# Minibinder design against a bacterial lipocalin-like domain

The target was a bacterial lipocalin-like domain-containing protein, possibly represented here by a single domain.

Target sequence: MPTLDGVWKLEREAGALPPFGLSKRIFGDGGWTLVGGVPAAYFRVQRRAGEGATLDYLGWPVKDELTPRADGSWAGRGLVAGREFCRFRLTRDPT

Its site was largely nonpolar. One loop ran from Gly15 to Phe20 and another from Leu58 to Pro61, including Trp60. Strands contributed Val35, Ala40, Ala41, Tyr42, Tyr57, Val80 and Phe85, along with the charged Arg12 and Arg83. The 92-residue binder met this surface with two helices.

Starting binder: QDLEEIEEKIEELEEQLPDVEEFLELLAEAFPELVKKMPAHGGDPEYGKANYEYYQQALQQIAVFAIIYAAYYRYLVRELERLRRELRRRRA

Predicted structure:
């Protein structure tokens, strides 16, 4: 089972992902999306059956759906009200 | 940076604008819907308090997303203006 714990850099693959040095810090069943290293939004981590995960932002219908990739990165889909608004890749921050 | 690289960057940024505008529209739709769901103060204070705190947190996160995406929109507009000026300069 690939782990999500740690610090991840986001790279945009499609759609509306802000270019402001986004990262995620994930530990256990929760985490933060950070903007320029500053915590901006909290989410809960829900592991799906199989290897995927959902990041559930509190209180409104924004979610990230994550799928592990063989190279240790994760493919991400940002959803708002069930509609994909961006796609991104999570890669390990090398520090 | 050659002219072709500038033109490609312009196109990439132009493709993002409709997506950012749509996200901002969805945020604008979500805010009043969450306000409608914020519980009225009724006869059961424990029910009303728990739901109020939940929706207050949701409104705070909507505000954060709105700030980030408004900054993103402004970034796209400013960067496109800069690149278009550079393109004109190089053709002069």
């Amino acid at each position: 089972m690939p782990t999500l714990d740690g610090v991840w850099k986001l790279e945009r693959e499609a759609g509306a992902l802000p270019p402001f040095g986004l990262s995620k810090r994930i530990f256990g069943d929760g985490g933060w999306t950070l903007v320029g290293g500053v915590p901006a939004a909290y989410f809960r981590v829900q592991r799906r059956a199989g290897e995927g995960a959902t990041l559930d932002y509190l209180g409104w219908p924004v979610k990230d759906e994550l799928t592990p990739r063989a190279d240790g990165s994760w493919a991400g889909r940002g959803l708002v009200a069930g509609r994909e608004f961006c796609r991104f890749r999570l890669t390990r921050d090398p520090t | 940076q050659d002219l072709e690289e500038i033109e490609e960057k312009i196109e990439e940024l132009e493709e993002q604008l409709p997506d950012v505008e749509e996200f901002l529209e969805l945020l604008a739709e979500a805010f009043p819907e969450l306000v409608k769901k914020m519980p009225a103060h009724g006869g059961d204070p424990e029910y009303g308090k728990a739901n109020y705190e939940y929706y207050q947190q949701a409104l705070q996160q909507i505000a954060v997303f709105a700030i980030i995406y408004a900054a993103y929109y402004r970034y796209l507009v400013r960067e496109l203006e800069r690149l278009r000026r550079e393109l004109r300069r190089r053709r002069a």

All structures were predicted, and effects on binding were inferred from their computed interface scores, not measured. Each variant was built on the best design so far and compared with it.

## 1. E22D, I62V, Y69N and Y75W

Binder Glu22 formed a salt bridge with target Arg83, Ile62 touched target Trp60, and Tyr75 lay on target Pro19 and Phe20. Binder Tyr69 contacted target Ala16, Pro18 and Phe85 and hydrogen-bonded to the Ala16 backbone.

The variant was far inferior by the score, with no reliable binding pose. Asparagine probably could not match the tyrosine's reach, though any of the mutations could have contributed.

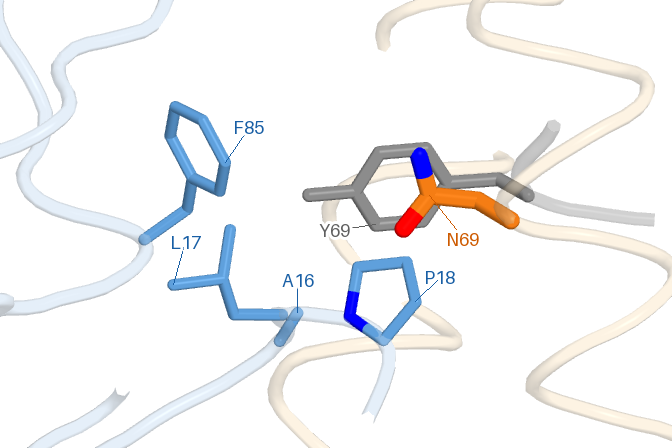
Y69N near target Ala16, Pro18 and Phe85, with the old side chain gray, the new one orange and target residues blue. The close-ups each come from a single predicted structure, whose polar contacts are dashed; the text goes by what most predictions agree on, which may be fewer bonds.

## 2. D19V, E22W and Y72I

Binder Asp19 rested on target Gly15 and Ala16, and Glu22 paired with target Arg83. Binder Tyr72 stretched along target Ala16 through Phe20, hydrogen-bonding to the Leu17 backbone.

The calculation strongly disfavored this set and could not place the binder with confidence. The new side chains could form neither that salt bridge nor that hydrogen bond, a plausible double cost.

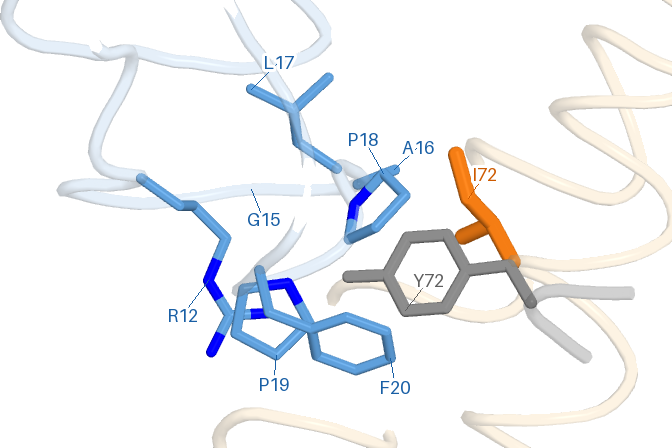
Y72I beside target Ala16 through Phe20.

## 3. E11A, F23L and Y72L

In the binder, Glu11 had no lasting target contact, Phe23 sat against target Trp60, Val80 and Phe85, and Tyr72 lined the target's Ala16 loop.

The modelled interaction became much weaker and its geometry uncertain. Leucine preserved hydrophobicity at both aromatic positions, so ring shape or the tyrosine hydroxyl may have mattered.

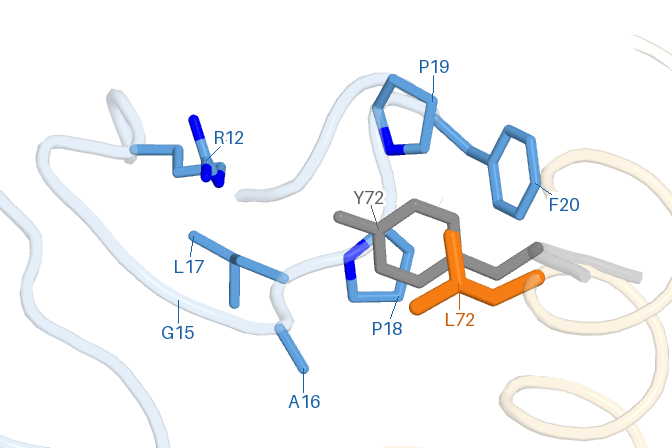
Y72L against target Leu17, Pro18, Pro19 and Phe20.

## 4. Q61I, F65R and Y69M

Binder Gln61 touched target Ala41 and hydrogen-bonded to the target's Tyr42 backbone. Binder Phe65 contacted target Ala41, Tyr57 and Trp60, while Tyr69 reached target Ala16.

By the score, this combination was greatly inferior, and no dependable pose emerged. It removed hydrogen-bonding groups and brought a charge to a nonpolar patch, either of which could have been costly.

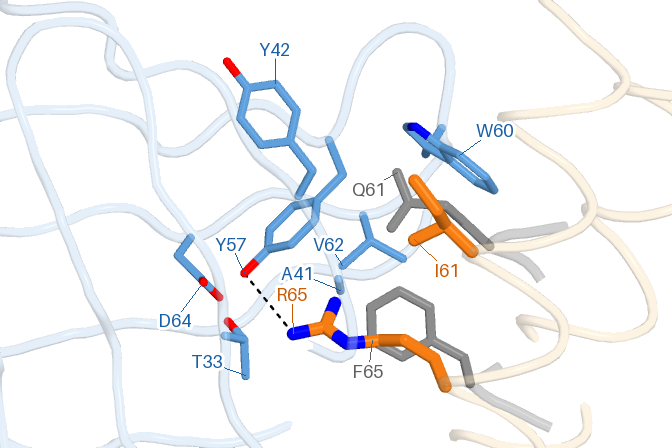
Q61I and F65R among target Ala41, Tyr42, Tyr57 and Trp60.

## 5. E22D, Q61S, F65A and Y72N

These mutations shortened binder side chains across the site: Glu22 at target Arg83, Gln61 and Phe65 around target Ala41, and Tyr72 along the target's Ala16 loop.

The variant was heavily disfavored, leaving the binder's position unresolved. The shorter residues may collectively have fallen short of the target surface.

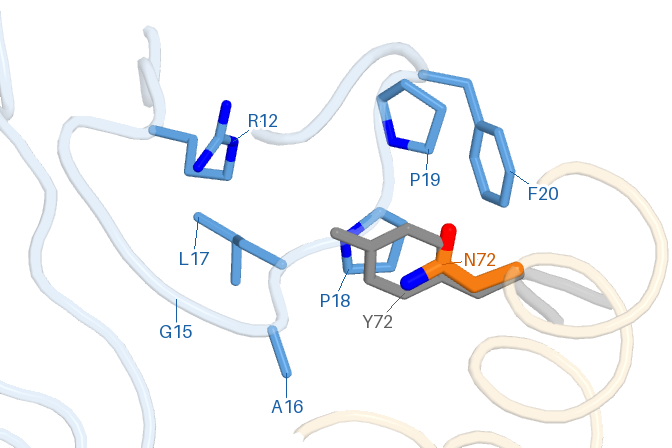
Y72N next to target Ala16 through Phe20.

## 6. A58F, Y69E and Y72E

Binder Ala58 lay against target Gly59. Binder Tyr69 and Tyr72 covered target Pro18 and hydrogen-bonded to the backbone of its loop.

A far weaker modelled interaction followed, without a trustworthy pose. Glutamates were probably poor partners for this nonpolar loop, and phenylalanine may have crowded target Gly59.

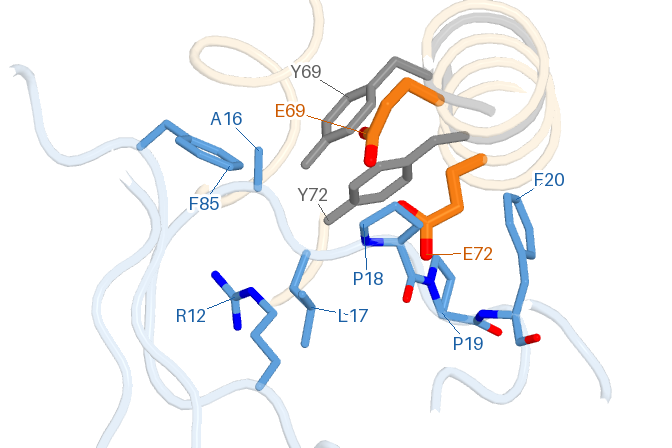
Y72E and Y69E near target Ala16, Pro18 and Phe85, with the variant overlaid on the earlier design's pose.

## 7. Q16E, Q57S, I62L and Y69K

Binder Gln16 leaned on target Arg12, Gln57 grazed target Leu58, and Ile62 met target Trp60. Binder Tyr69 spanned target Ala16, Pro18 and Phe85.

The calculation disfavored the variant by a wide margin and gave no credible placement. Lysine in the tyrosine's nonpolar surroundings was the likeliest problem, but it was not tested alone.

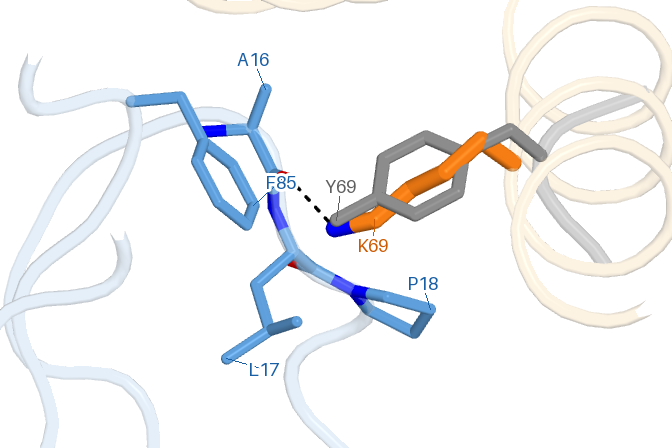
Y69K facing target Ala16, Pro18 and Phe85.

## 8. V20I, F23N and I68M

Binder Val20 only brushed target Ala16. Binder Phe23 contacted target Trp60, Val80 and Phe85, and Ile68 fitted against target Pro18, Phe20 and Val35.

This variant was much inferior by the score and could not be positioned reliably. With binder Tyr69 and Tyr72 intact, suspicion fell on polar asparagine in a hydrophobic patch, or on the longer methionine.

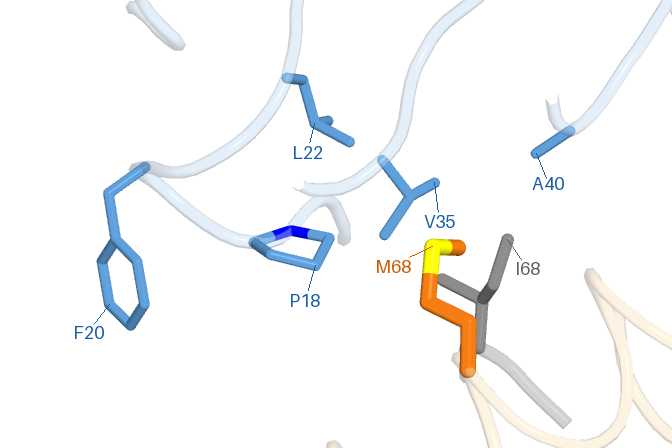
I68M near target Pro18, Phe20 and Val35.

## 9. F23L, F65A and Y69N

Three binder rings were replaced: Phe23 and Phe65, which both touched target Trp60, and Tyr69, which lay on target Ala16 and Pro18.

The modelled interaction weakened sharply, and the pose was again uncertain. The combined loss of aromatic surface was a likely cause, although the individual shares were unknown.

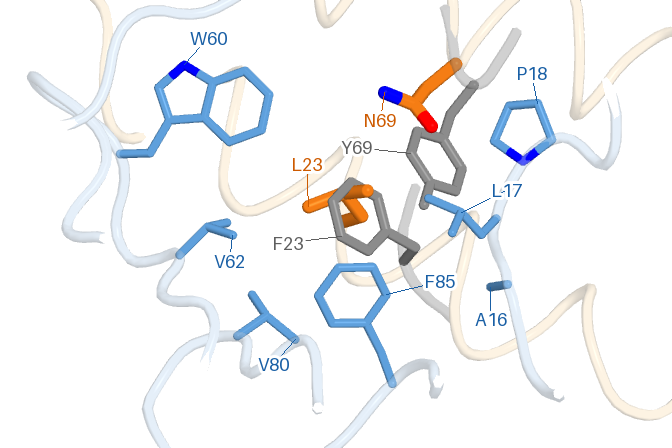
F23L and Y69N with target Ala16, Pro18, Trp60, Val80 and Phe85.

## 10. I68V

Binder Ile68, on the second helix, contacted target Pro18, Phe20 and Val35.

The calculation favored valine, and this variant became the best design so far. Val68 kept target Pro18 and Phe20 but lost Val35. The contacts alone did not explain the gain; a smaller branched side chain may have let the helix settle more comfortably.

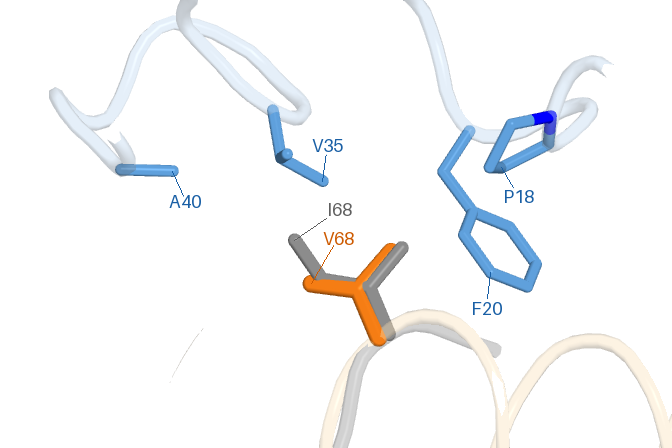
I68V beside target Pro18, Phe20, Val35 and Ala40.

## 11. Q57I

Binder Gln57 made only glancing contact with target Leu58.

The score was essentially unchanged, and the mutation was not kept. Ile57 touched the same leucine just as lightly, apparently burying too little extra surface to matter.

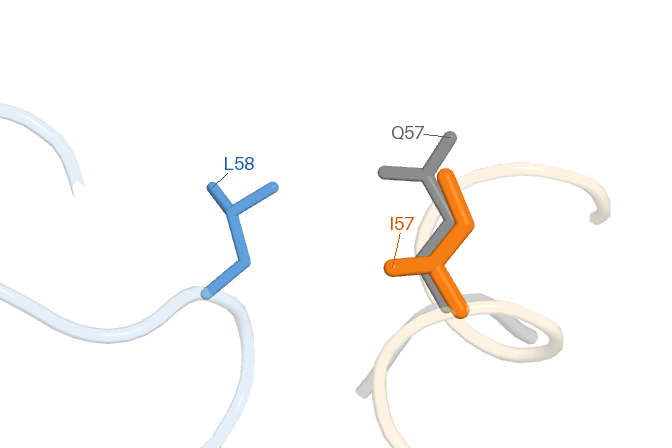
Q57I near target Leu58.

## 12. E15Q, A30I and F65A

Binder Glu15 had no regular target partner, Ala30 now touched target Trp60 and Pro61, and Phe65 contacted target Ala41, Tyr57 and Trp60.

The calculation showed no clear preference, so the best design so far stood. Gln15 remained free, Ile30 retained only target Pro61, and Ala65 only target Trp60, which binder Gln61 also reached. That rearrangement may have offset the missing ring, which was evidently dispensable in this combination.

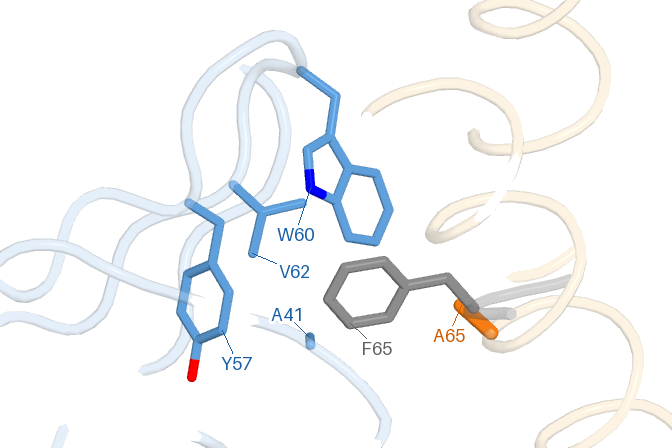
F65A among target Ala41, Tyr57 and Trp60.

## 13. E33S

Binder Glu33, on the first helix, made no persistent contact with the target.

Serine proved inferior by the score and was dropped. It made no steady contact either, so the interface offered no explanation. Its lower helix propensity was one possible cause.

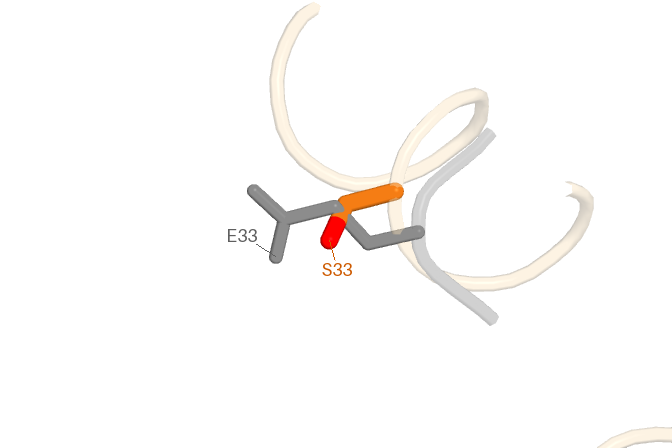
E33S, with no target residue close enough to be drawn.

## 14. A30I

Binder Ala30 rested against target Trp60 and Pro61.

The modelled interaction stayed about as strong, and the variant was set aside. Ile30 contacted only target Pro61, while binder Gln61 gained a hydrogen bond to the target's Tyr57 backbone. The changes may have balanced out.

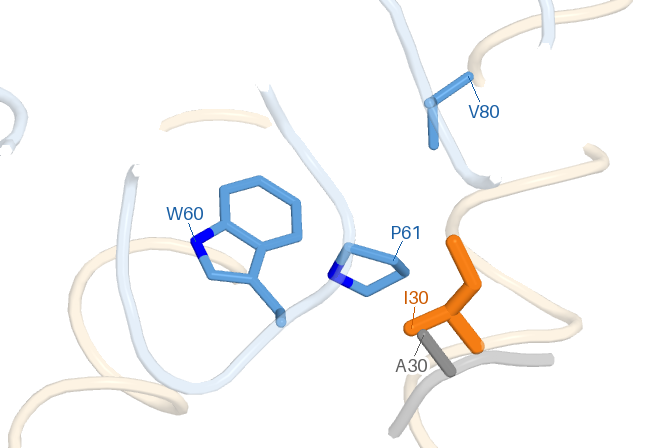
A30I beside target Trp60 and Pro61.

## 15. F65L

Binder Phe65 lay against target Ala41, Tyr57 and Trp60.

Leucine was disfavored by the calculation, so phenylalanine stayed. Leu65 lost those partners and merely grazed target Val62, while binder Gln57 and Ala58 moved against target Leu58. Because alanine had been tolerated in variant 12, lost bulk was an incomplete explanation. Leucine's branched shape may have fitted poorly, or alanine may have been helped by its companion mutations.

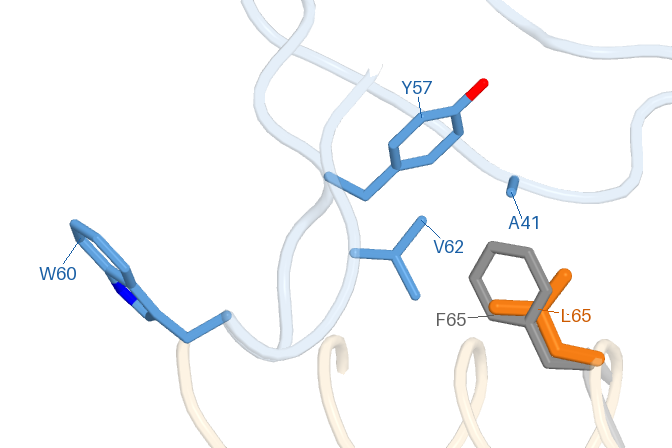
F65L near target Ala41, Tyr57, Trp60 and Val62.

## 16. E22W, Q57A and Y75A

Binder Glu22 formed the salt bridge with target Arg83, Gln57 skimmed target Leu58, and Tyr75 covered target Pro19 and Phe20.

The modelled interaction got weaker, and none of these mutations was retained. Trp22 lay on target Val80, Arg83 and Phe85, Ala57 still skimmed target Leu58, and Ala75 lost contact. The new packing apparently did not repay the loss of the salt bridge and the tyrosine ring.

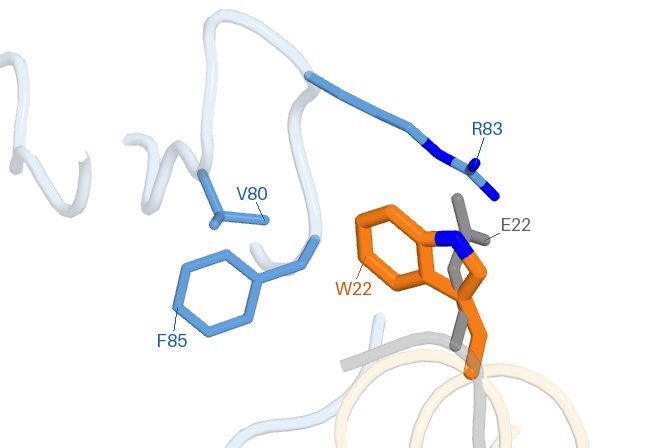
E22W against target Val80, Arg83 and Phe85.

## 17. A30I, Y54L and A58G

Binder Ala30 touched target Trp60 and Pro61, and Ala58 touched target Gly59. Binder Tyr54 now contacted target Leu58 and Gly59, hydrogen-bonding to the Gly59 backbone.

The variant was superior by the score, and all three mutations were carried forward. Ile30 met target Pro61, Leu54 kept the tyrosine's packing without its hydrogen bond, and Gly58 lightly touched the target's Trp60 loop. Binder Leu34 and Gln61 gained target Trp60, and Gln61 hydrogen-bonded to the backbone of target Tyr57, a residue that binder Phe65 no longer touched.

Since A30I alone had been neutral, the smaller residues at 54 and 58 may have let the loop nestle between the helices, though neither was tested separately.

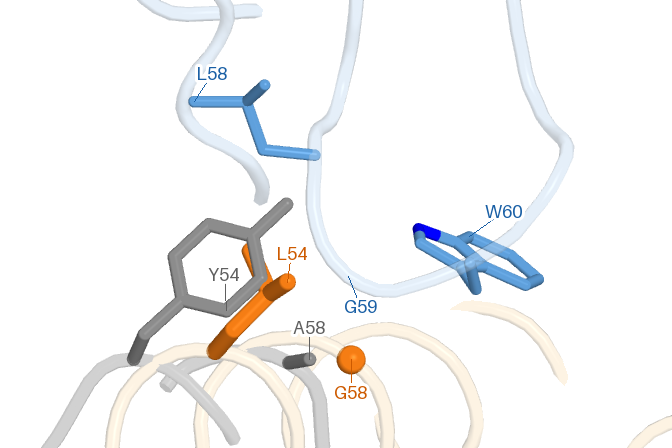
Y54L and A58G along target Leu58, Gly59 and Trp60.

## 18. L26E, Q57I, I62V and A66T

At this stage, binder Leu26 leaned on target Arg83 and Gln57 hydrogen-bonded to the target's Tyr57 backbone. Binder Ile62 touched target Trp60, and Ala66 had no stable partner.

The modelled interaction grew stronger, and the whole set was kept. Glu26 formed a salt bridge with target Arg83 and contacted target Val80. Ile57 grazed target Leu58, Val62 stayed on target Trp60, and Thr66 remained free. Binder Phe65 gained target Ala40 and Val68 reached target Val35, while Gln61 lost its bond to target Tyr57.

The added charge pair was a plausible source of the gain, but no variant isolated it.

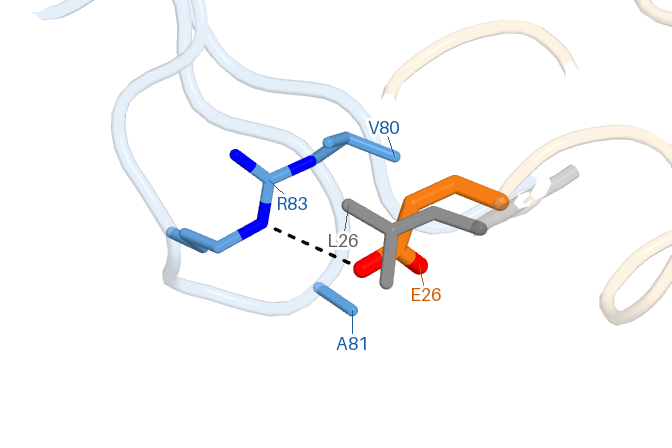
L26E beside target Val80, Ala81 and Arg83.

## What the predictions favor

Variant 18 was the best design overall, far superior to the start by the score and with a confidently predicted interface. It carried L26E, A30I, Y54L, Q57I, A58G, I62V, A66T and I68V.

Final binder: QDLEEIEEKIEELEEQLPDVEEFLEELAEIFPELVKKMPAHGGDPEYGKANYELYQIGLQQVAVFTIVYAAYYRYLVRELERLRRELRRRRA

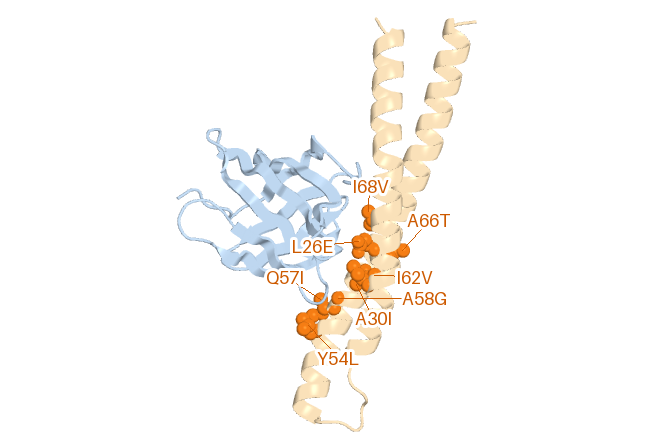
The final complex, with the target pale blue, the binder pale orange and side chains that differ from the start as orange spheres.

Along the target's Ala16 to Phe20 loop, the predictions favored binder Tyr69 and Tyr72, which combined ring packing with hydrogen bonds to the backbone, and Tyr75 beside them. Every variant replacing one of these fared worse, although always with other mutations present. At binder position 68, valine was preferred to isoleucine in a direct comparison.

Around the target's Trp60 loop, the favored arrangement was hydrophobic binder residues at 27, 30, 34, 54 and 62, with glycine at 58. Binder Gln61 supplied backbone hydrogen bonds to target Tyr42 and Leu58, and Phe65 covered target Ala40, Ala41 and Trp60. Binder Phe23 provided a ring for target Val80 and Phe85. Acidic side chains suited the target's arginines, with binder Glu12 at Arg12 and Glu22 and Glu26 at Arg83.

The calculations argued against leucine at binder position 65 and serine at 33. Less directly, they argued against charged or small polar replacements for the interface aromatics, and against shrinking several of those rings at once.